Q: The target is a DUF433 domain-containing protein from an unclassified Symploca: MSTTQVSIEHISIDPEIRFGKPCIQGTRIAVIDIVNCYLKMEESLEKIAKDYDLSLASVHAAMTYYYDHREELETRRAEGELFALEFAQDNPSLLQEKLRKFKSK
The starting nanobody, numbered sequentially, is: EVQLVESGGGLVQAGGSLRLSCVASGIKLFLYSMAWYRQPPGNERDWVATIVNDRTKYADSVKGRFTVSRDNAKNTLYLQMNSLEPEDTATYYCWDPDFNIWGQGTLVTVSS

Predicted structure:
């Protein structure tokens, strides 16, 4: 007798999409985007789903994923923001190259 | 589909002011870093300003004269340009490095 664990399959990671951020599967909408809409802008999950044309299930899965990985996602967000500001004056091709190297760590 | 559309360009006399807008669709601007670039006639695109959350950086040539801001309700990024000089003549673009997308540009011409 065993317990079957069920996984949530709404979230994916692709190194070529949003620099490898966890995203709603099949989209470029990152988990952290949903989180910021919900926690920072205080938008309802229903509004967020409607605005991005996402299922409500996907939006809830993003919040679940965030709470399971909160420390990592908040650290990555903060580091990414500082990185973008530090290299703001680089030409776009150079900035894109540096962002790719940053995400591959 | 994610799109950026610049507007507000035009002809202005030196010393004048102009406010450019960049309206986004398909993304919510407040979530991302955004930048203004400009391309003077016959030259390369030059960085003008960047905003990340509430923090901004400016090219030395525009510090004190240009201000970046955004209006989250209108999903719009602004570039307020004061004390314009003929050297500010360029096509101005907004850019989202996260999605690597550009607007079509808006032309600013500063006459003496």

A: All structures and substitution effects here are computed predictions, not measurements.

Q: How does Val52Trp/Asn100Ala affect the binder compared with the starting design?

A: It probably underperforms the start, which remains the running best. Binder Val52 in CDR2 rests against the target's helical Glu81 and Leu85, and Asn100 in CDR3 meets target Gln96. Tryptophan may crowd that helix while alanine offers less contact, but the candidate has no reliable bound model.

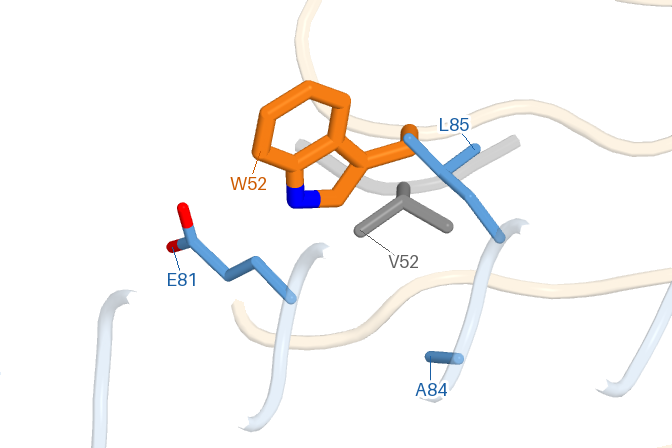
Val52Trp beside target Glu81, Ala84 and Leu85, with the old side chain gray, the new one orange and target residues blue. Here and below, any dashes link polar atoms that lie close in one sampled model; only those that persist from model to model count as bonds in the text.

Q: Imagine the running best with Thr50Glu/Asn53Gly/Arg55Ile. How would its affinity compare?

A: Much lower affinity is predicted. In CDR2, Thr50 contacts target Ala88, Asn53 hydrogen-bonds to target Glu81, and Arg55 lies against target Leu85. The new arrangement is uncertain, but glycine cannot make a side-chain hydrogen bond, and glutamate may suit this partly acidic helix poorly.

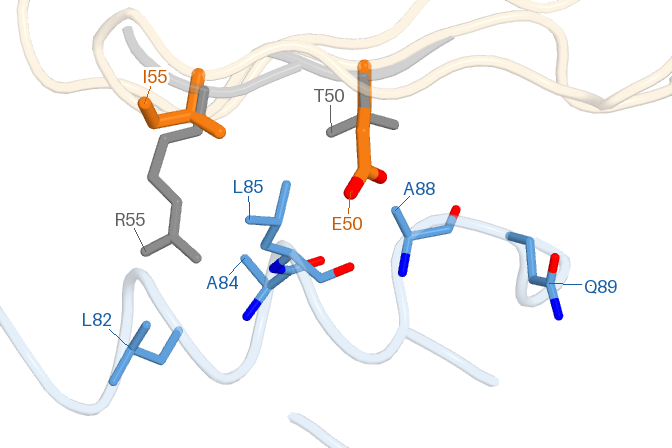
Thr50Glu and Arg55Ile laid onto the earlier pose, near target Leu85 and Ala88.

Q: Is Gly26Tyr/Thr50Asn deleterious to binding?

A: Yes, severely, by prediction. Gly26 in CDR1 only grazes target Tyr52, and Thr50 sits against target Ala88. Added bulk at the first site or added polarity at the second could be responsible; without a dependable pose, the cause stays open.

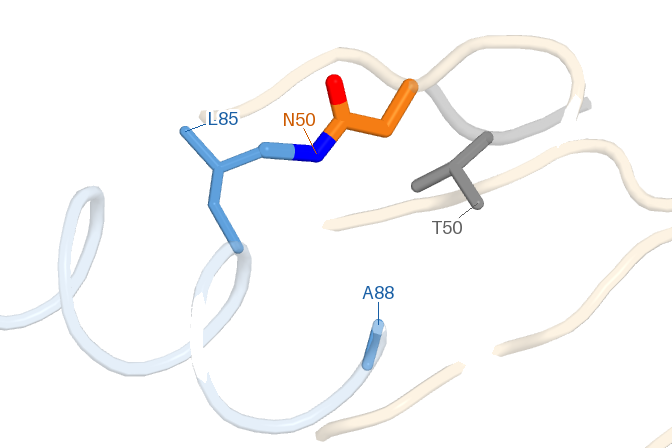
Thr50Asn near target Leu85 and Ala88.

Q: What is your verdict on Lys28Arg/Phe30Gly/Asn53Gly: help, hindrance or neither?

A: A predicted hindrance. In CDR1, Lys28 forms salt bridges with target Glu43 and Asp51, and Phe30 leans on target Met41. Arginine preserves the charge, whereas the glycines remove that ring and the amide bonded to target Glu81. The candidate cannot be placed confidently enough to tell which matters.

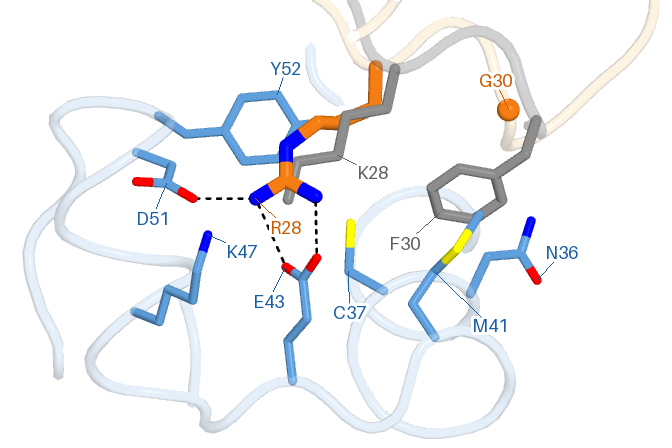
Lys28Arg and Phe30Gly near target Met41, Glu43 and Asp51.

Q: Does Ser33Asp/Val52Ala/Asn100Tyr strengthen binding?

A: No, predicted binding weakens. Aspartate puts a charge in CDR1 near target Ala84, alanine offers less surface to target Glu81 and Leu85, and tyrosine adds bulk by target Gln96. Any could hurt, though no clear pose emerges.

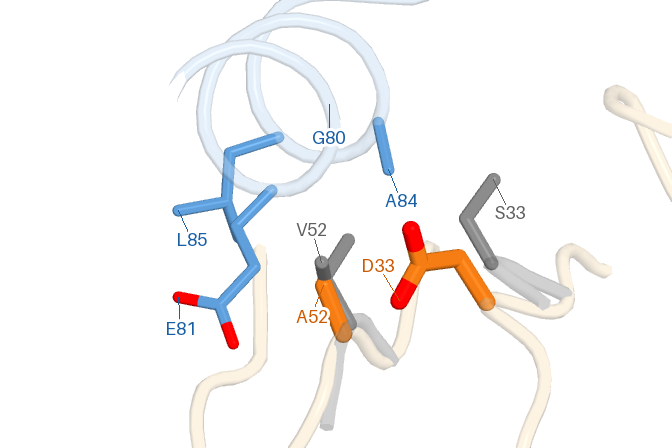
Val52Ala and Ser33Asp near target Glu81, Ala84 and Leu85.

Q: How does Pro97Met/Asn100Asp compare with the running best?

A: It probably outperforms it, and becomes the running best. In CDR3, position 97 trades a backbone hydrogen bond to target Gln96 for methionine packing against target Ala84, while position 100 moves from target Gln96 to Phe19. The binder shifts, gaining backbone hydrogen bonds from Asp98 to target Arg18 and from Phe99 to target Arg28, and losing some framework contacts. Removing proline may let the loop settle differently, but neither substitution is tested alone.

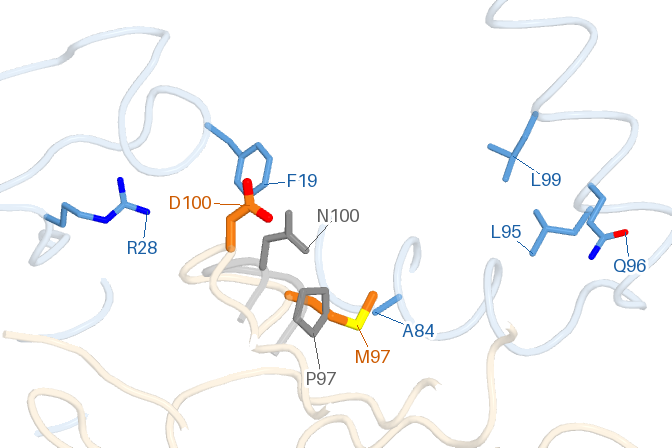
Pro97Met and Asn100Asp near target Phe19, Ala84 and Gln96.

Q: Suppose the running best carries Phe30Leu/Asp98Tyr. What happens to affinity?

A: It is expected to fall sharply. Leucine shrinks the side chain facing target Met41, and tyrosine replaces an acid beside target Arg18. Losing charge near that basic loop is a plausible cause, with no trustworthy pose to confirm it.

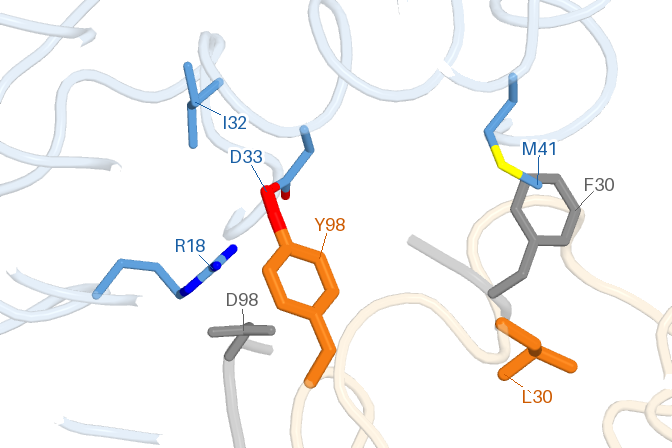
Asp98Tyr and Phe30Leu near target Arg18, Asp33 and Met41.

Q: Does Tyr32Phe/Phe99Leu harm binding?

A: Yes, it is predicted to. Without its hydroxyl, binder position 32 loses the hydrogen bond to target Asp33 and meets target Asn36 and Met41 in a shifted pose. Leu99 makes no lasting contact, whereas Phe99 nestles against target Arg18, Arg28 and Ile29. Either loss could matter.

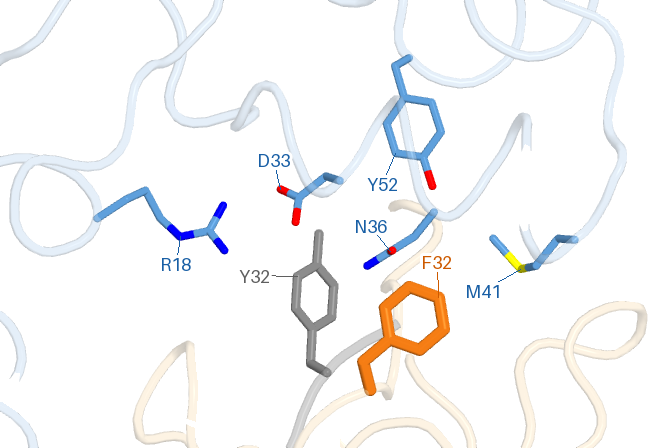
Tyr32Phe near target Asp33, Asn36 and Met41.

Q: Is Thr50Trp/Asn53Tyr a help, a hindrance or neither?

A: A large predicted hindrance. Binder Thr50 now only brushes target Ala84, while Asn53 hydrogen-bonds to target Glu81. Two large rings may crowd the helix and break that bond, although their placement is unresolved.

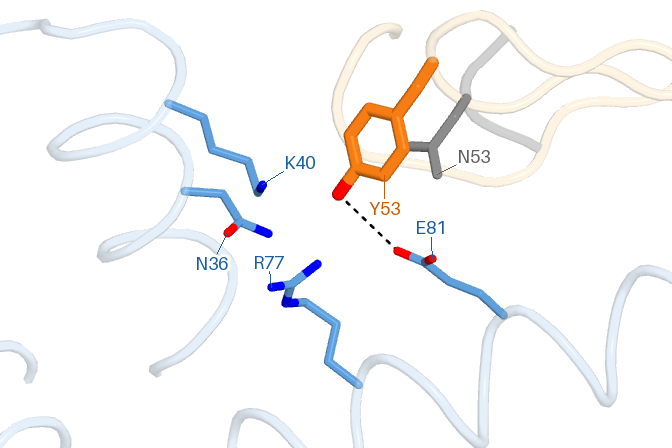
Asn53Tyr near target Lys40, Arg77 and Glu81.

Q: Does Gly26Leu/Met97Trp tighten binding?

A: No, computed binding gets weaker. Binder Leu26 still scarcely reaches target Tyr52. Trp97 keeps target Ala84 and adds Phe83, and Asp98 gains a salt bridge to target Lys21, but CDR1 loses contacts with target Asn36 and Cys37. These mixed changes do not clearly explain the decline.

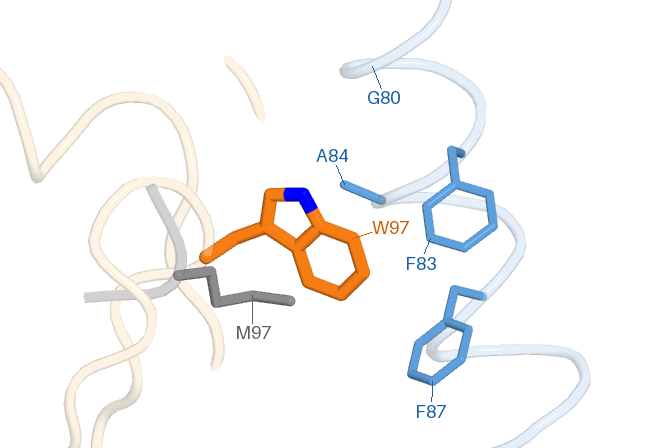
Met97Trp near target Phe83, Ala84 and Phe87.

Q: Evaluate Lys28Arg/Tyr32His/Ser33Pro against the running best.

A: It probably does better, and is carried forward. Binder Arg28 keeps the salt bridges to target Glu43 and Asp51 and reaches Met41. His32 preserves the hydrogen bond to target Asp33, and Pro33 sits more fully against target Ala84 as the pose adjusts. The trio may work by adding packing while keeping its polar partners.

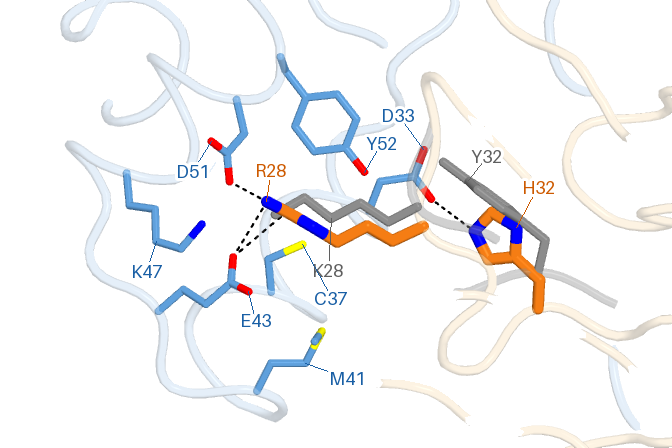
Lys28Arg and Tyr32His near target Asp33, Met41, Glu43 and Asp51.

Q: Picture a version differing only by Val52Ile/Asn53Ser/Asp98Trp. How does its affinity compare?

A: Predicted affinity is far lower. Binder Ile52 adds contact with target Ala84, but Ser53 loses the hydrogen bond to target Glu81. Trp98 spreads over target Arg18, Phe19, Ala84 and Leu99, giving up aspartate's salt bridges to target Arg18 and Lys21. Extra packing apparently cannot replace those polar pairings.

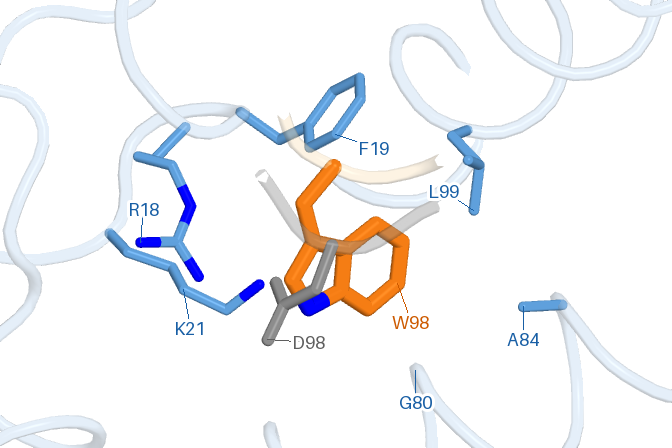
Asp98Trp near target Arg18, Phe19 and Lys21.

Q: Is Gly26Asp/Arg28Gln/Asp100Ala deleterious?

A: Yes, strongly so in the prediction. Neutral Gln28 touches target Cys37 and Tyr52 but forfeits the salt bridges, while Asp26 hardly engages the target. Ala100 keeps contact with target Phe19 but loses a hydrogen bond to target Gln96. A more negative CDR1 probably suits the acidic patch opposite it poorly.

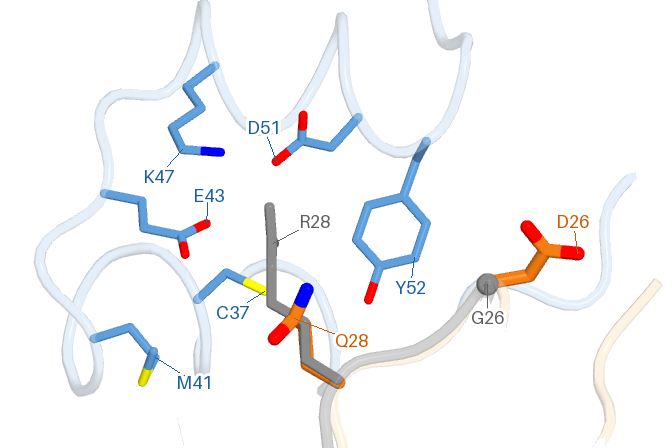
Arg28Gln and Gly26Asp near target Glu43, Asp51 and Tyr52.

Q: How do you judge Phe30Gly/Lys57Arg: help, hindrance or neither?

A: A predicted help, making it the running best. In CDR2, Arg57 exchanges lysine's hydrogen bond to the target Leu85 backbone for a salt bridge with target Glu86. Gly30 gives up target Lys40 and Met41, but the binder repositions, bringing Leu31 onto target Cys37 and Met41, and Trp95 onto target Phe87. These gains may outweigh the missing ring.

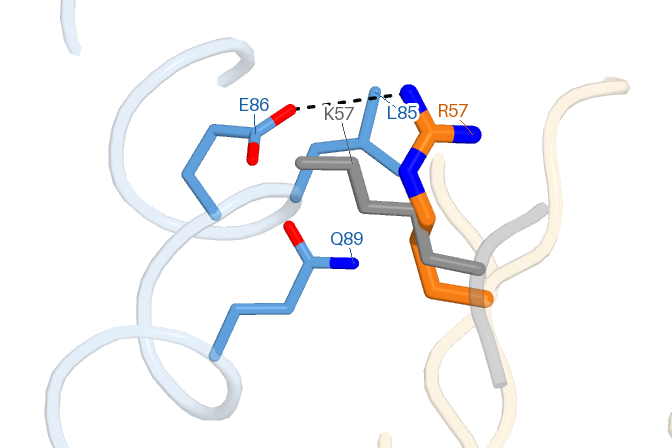
Lys57Arg near target Leu85, Glu86 and Gln89.

Q: Does Ile27Leu/Thr50Lys/Val52Leu make binding stronger?

A: No, it is predicted to be much weaker. Binder Ile27 and Thr50 only skim target Tyr52 and Ala84, respectively, while Val52 fits against target Glu81, Ala84 and Leu85. Longer CDR2 side chains may lack room there, but no convincing complex is available to check.

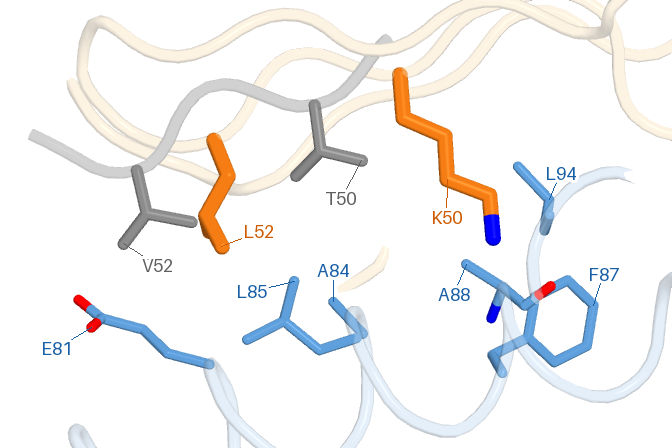
Val52Leu and Thr50Lys near target Glu81, Ala84 and Leu85.

Q: How does Val52Asn/Met97Leu fare against the running best?

A: It probably underperforms by a wide margin. Binder Asn52 retains target Glu81 and Leu85 but loses Ala84, and Leu97 swaps target Phe87 for Leu95. A polar amide and a shorter, branched side chain may cover this largely nonpolar helix face less well.

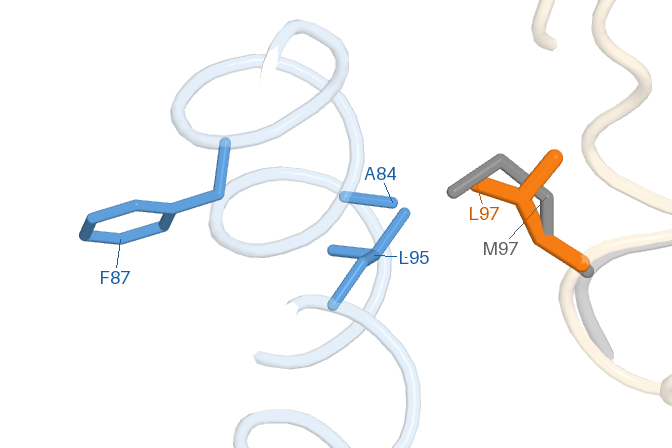
Met97Leu near target Ala84, Phe87 and Leu95.

Q: Imagine adding only Arg28Leu/Phe99Val/Asp100Asn. Where would affinity stand?

A: Far lower, by prediction. The pose moves, and binder Leu28 contacts target Tyr52 with no salt bridges. Val99 keeps target Arg18 but loses both packing and backbone bonding to target Arg28, while Asn100 lets go of target Phe19. Both CDR1 and CDR3 seem to lose anchors.

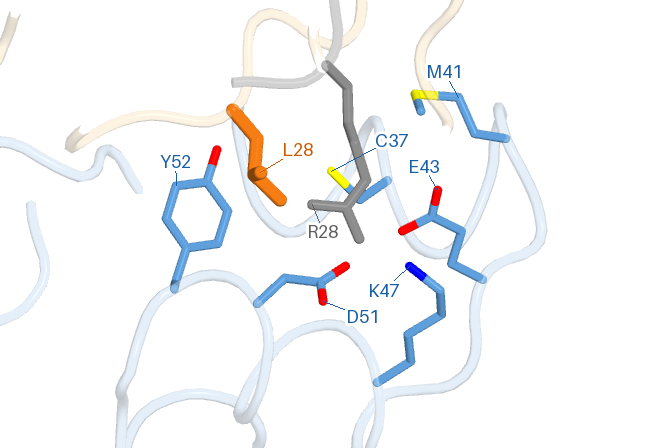
Arg28Leu near target Glu43, Asp51 and Tyr52.

Q: Is Leu31Arg/Asn53Leu/Asp100Ser detrimental to binding?

A: Yes, a large loss is predicted. Binder Arg31 gains a salt bridge to target Glu81, but leaves target Cys37 and Met41 and approaches the target's positive Lys40 and Arg77. Leu53 cannot keep the hydrogen bond to Glu81, while Ser100 still touches target Phe19. Repulsion, the missing bond and a shift that costs CDR3 its hold on target Phe87 may all contribute.

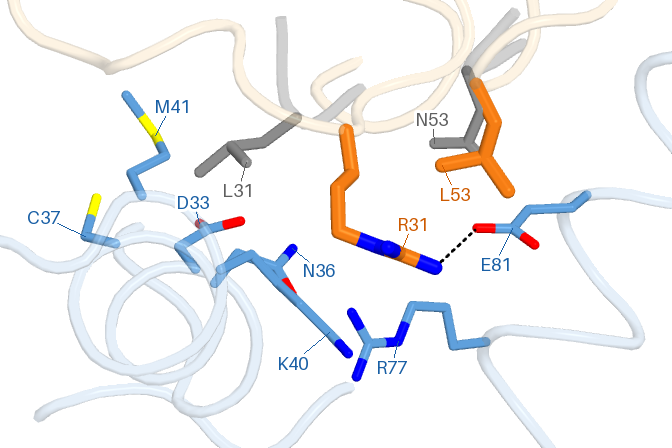
Leu31Arg and Asn53Leu near target Lys40, Arg77 and Glu81.

Q: Does Arg55Ser/Asp98Thr strengthen binding?

A: No, modelled binding becomes much weaker. Binder Ser55 still meets target Leu85, but Thr98 merely rests on target Arg18, without the salt bridges to it and Lys21. Binder His32 also loses its hydrogen bond to target Asp33. Lost charge pairing is a likely contributor, though it is not isolated.

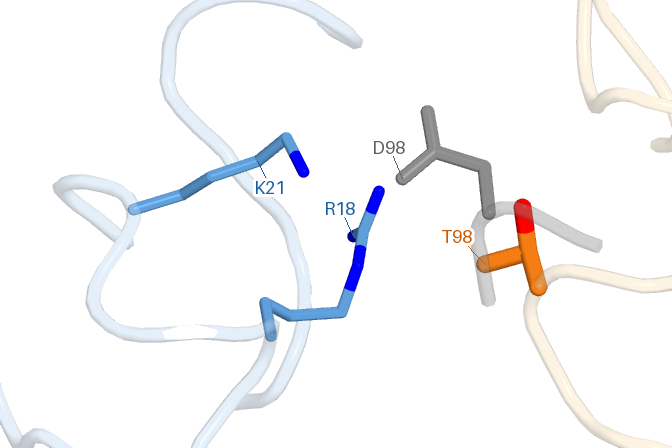
Asp98Thr near target Arg18 and Lys21.

Q: Which design is best overall?

A: The one combining Pro97Met/Asn100Asp, Lys28Arg/Tyr32His/Ser33Pro and Phe30Gly/Lys57Arg. It has a confidently modelled interface and is predicted to bind far better than the start.

Its sequence is: EVQLVESGGGLVQAGGSLRLSCVASGIRLGLHPMAWYRQPPGNERDWVATIVNDRTRYADSVKGRFTVSRDNAKNTLYLQMNSLEPEDTATYYCWDMDFDIWGQGTLVTVSS

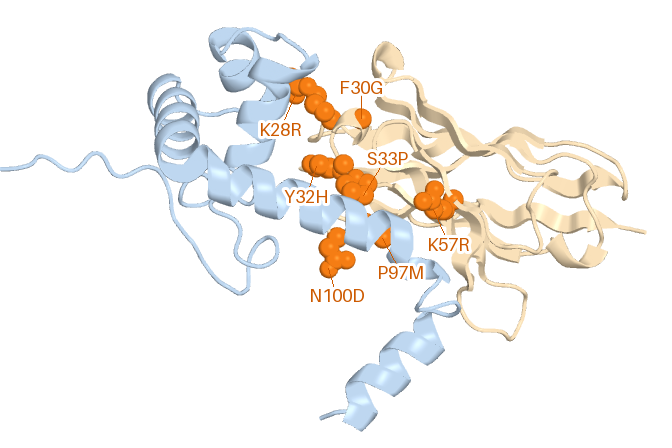
The whole final complex, with the target pale blue, the binder pale orange and side chains that differ from the start as orange spheres.

Q: What does this target want from a binder?

A: The predictions favor complementary charges around snug nonpolar packing, though every candidate combines substitutions, so individual preferences are inferred. Binder Arg28 pairs with target Glu43 and Asp51, Arg57 with target Glu86, and Asp98 with target Arg18 and Lys21. Binder His32 and Asn53 supply hydrogen bonds to target Asp33 and Glu81, respectively.

For packing, they favor compact Pro33 and Val52, with flexible Met97, on the helix around target Ala84. Hydrophobic Leu31 covers target Cys37 and Met41, and aromatic Phe99 lies against target Arg18 and Arg28. The ring at binder position 30 appears dispensable in the final setting.

The predictions disfavor candidates that neutralize binder position 28 or 98, replace Asn53, shrink Phe99, put a positive charge at 31, or alter Thr50 or Val52. Added bulk does not appear to make up for a lost salt bridge.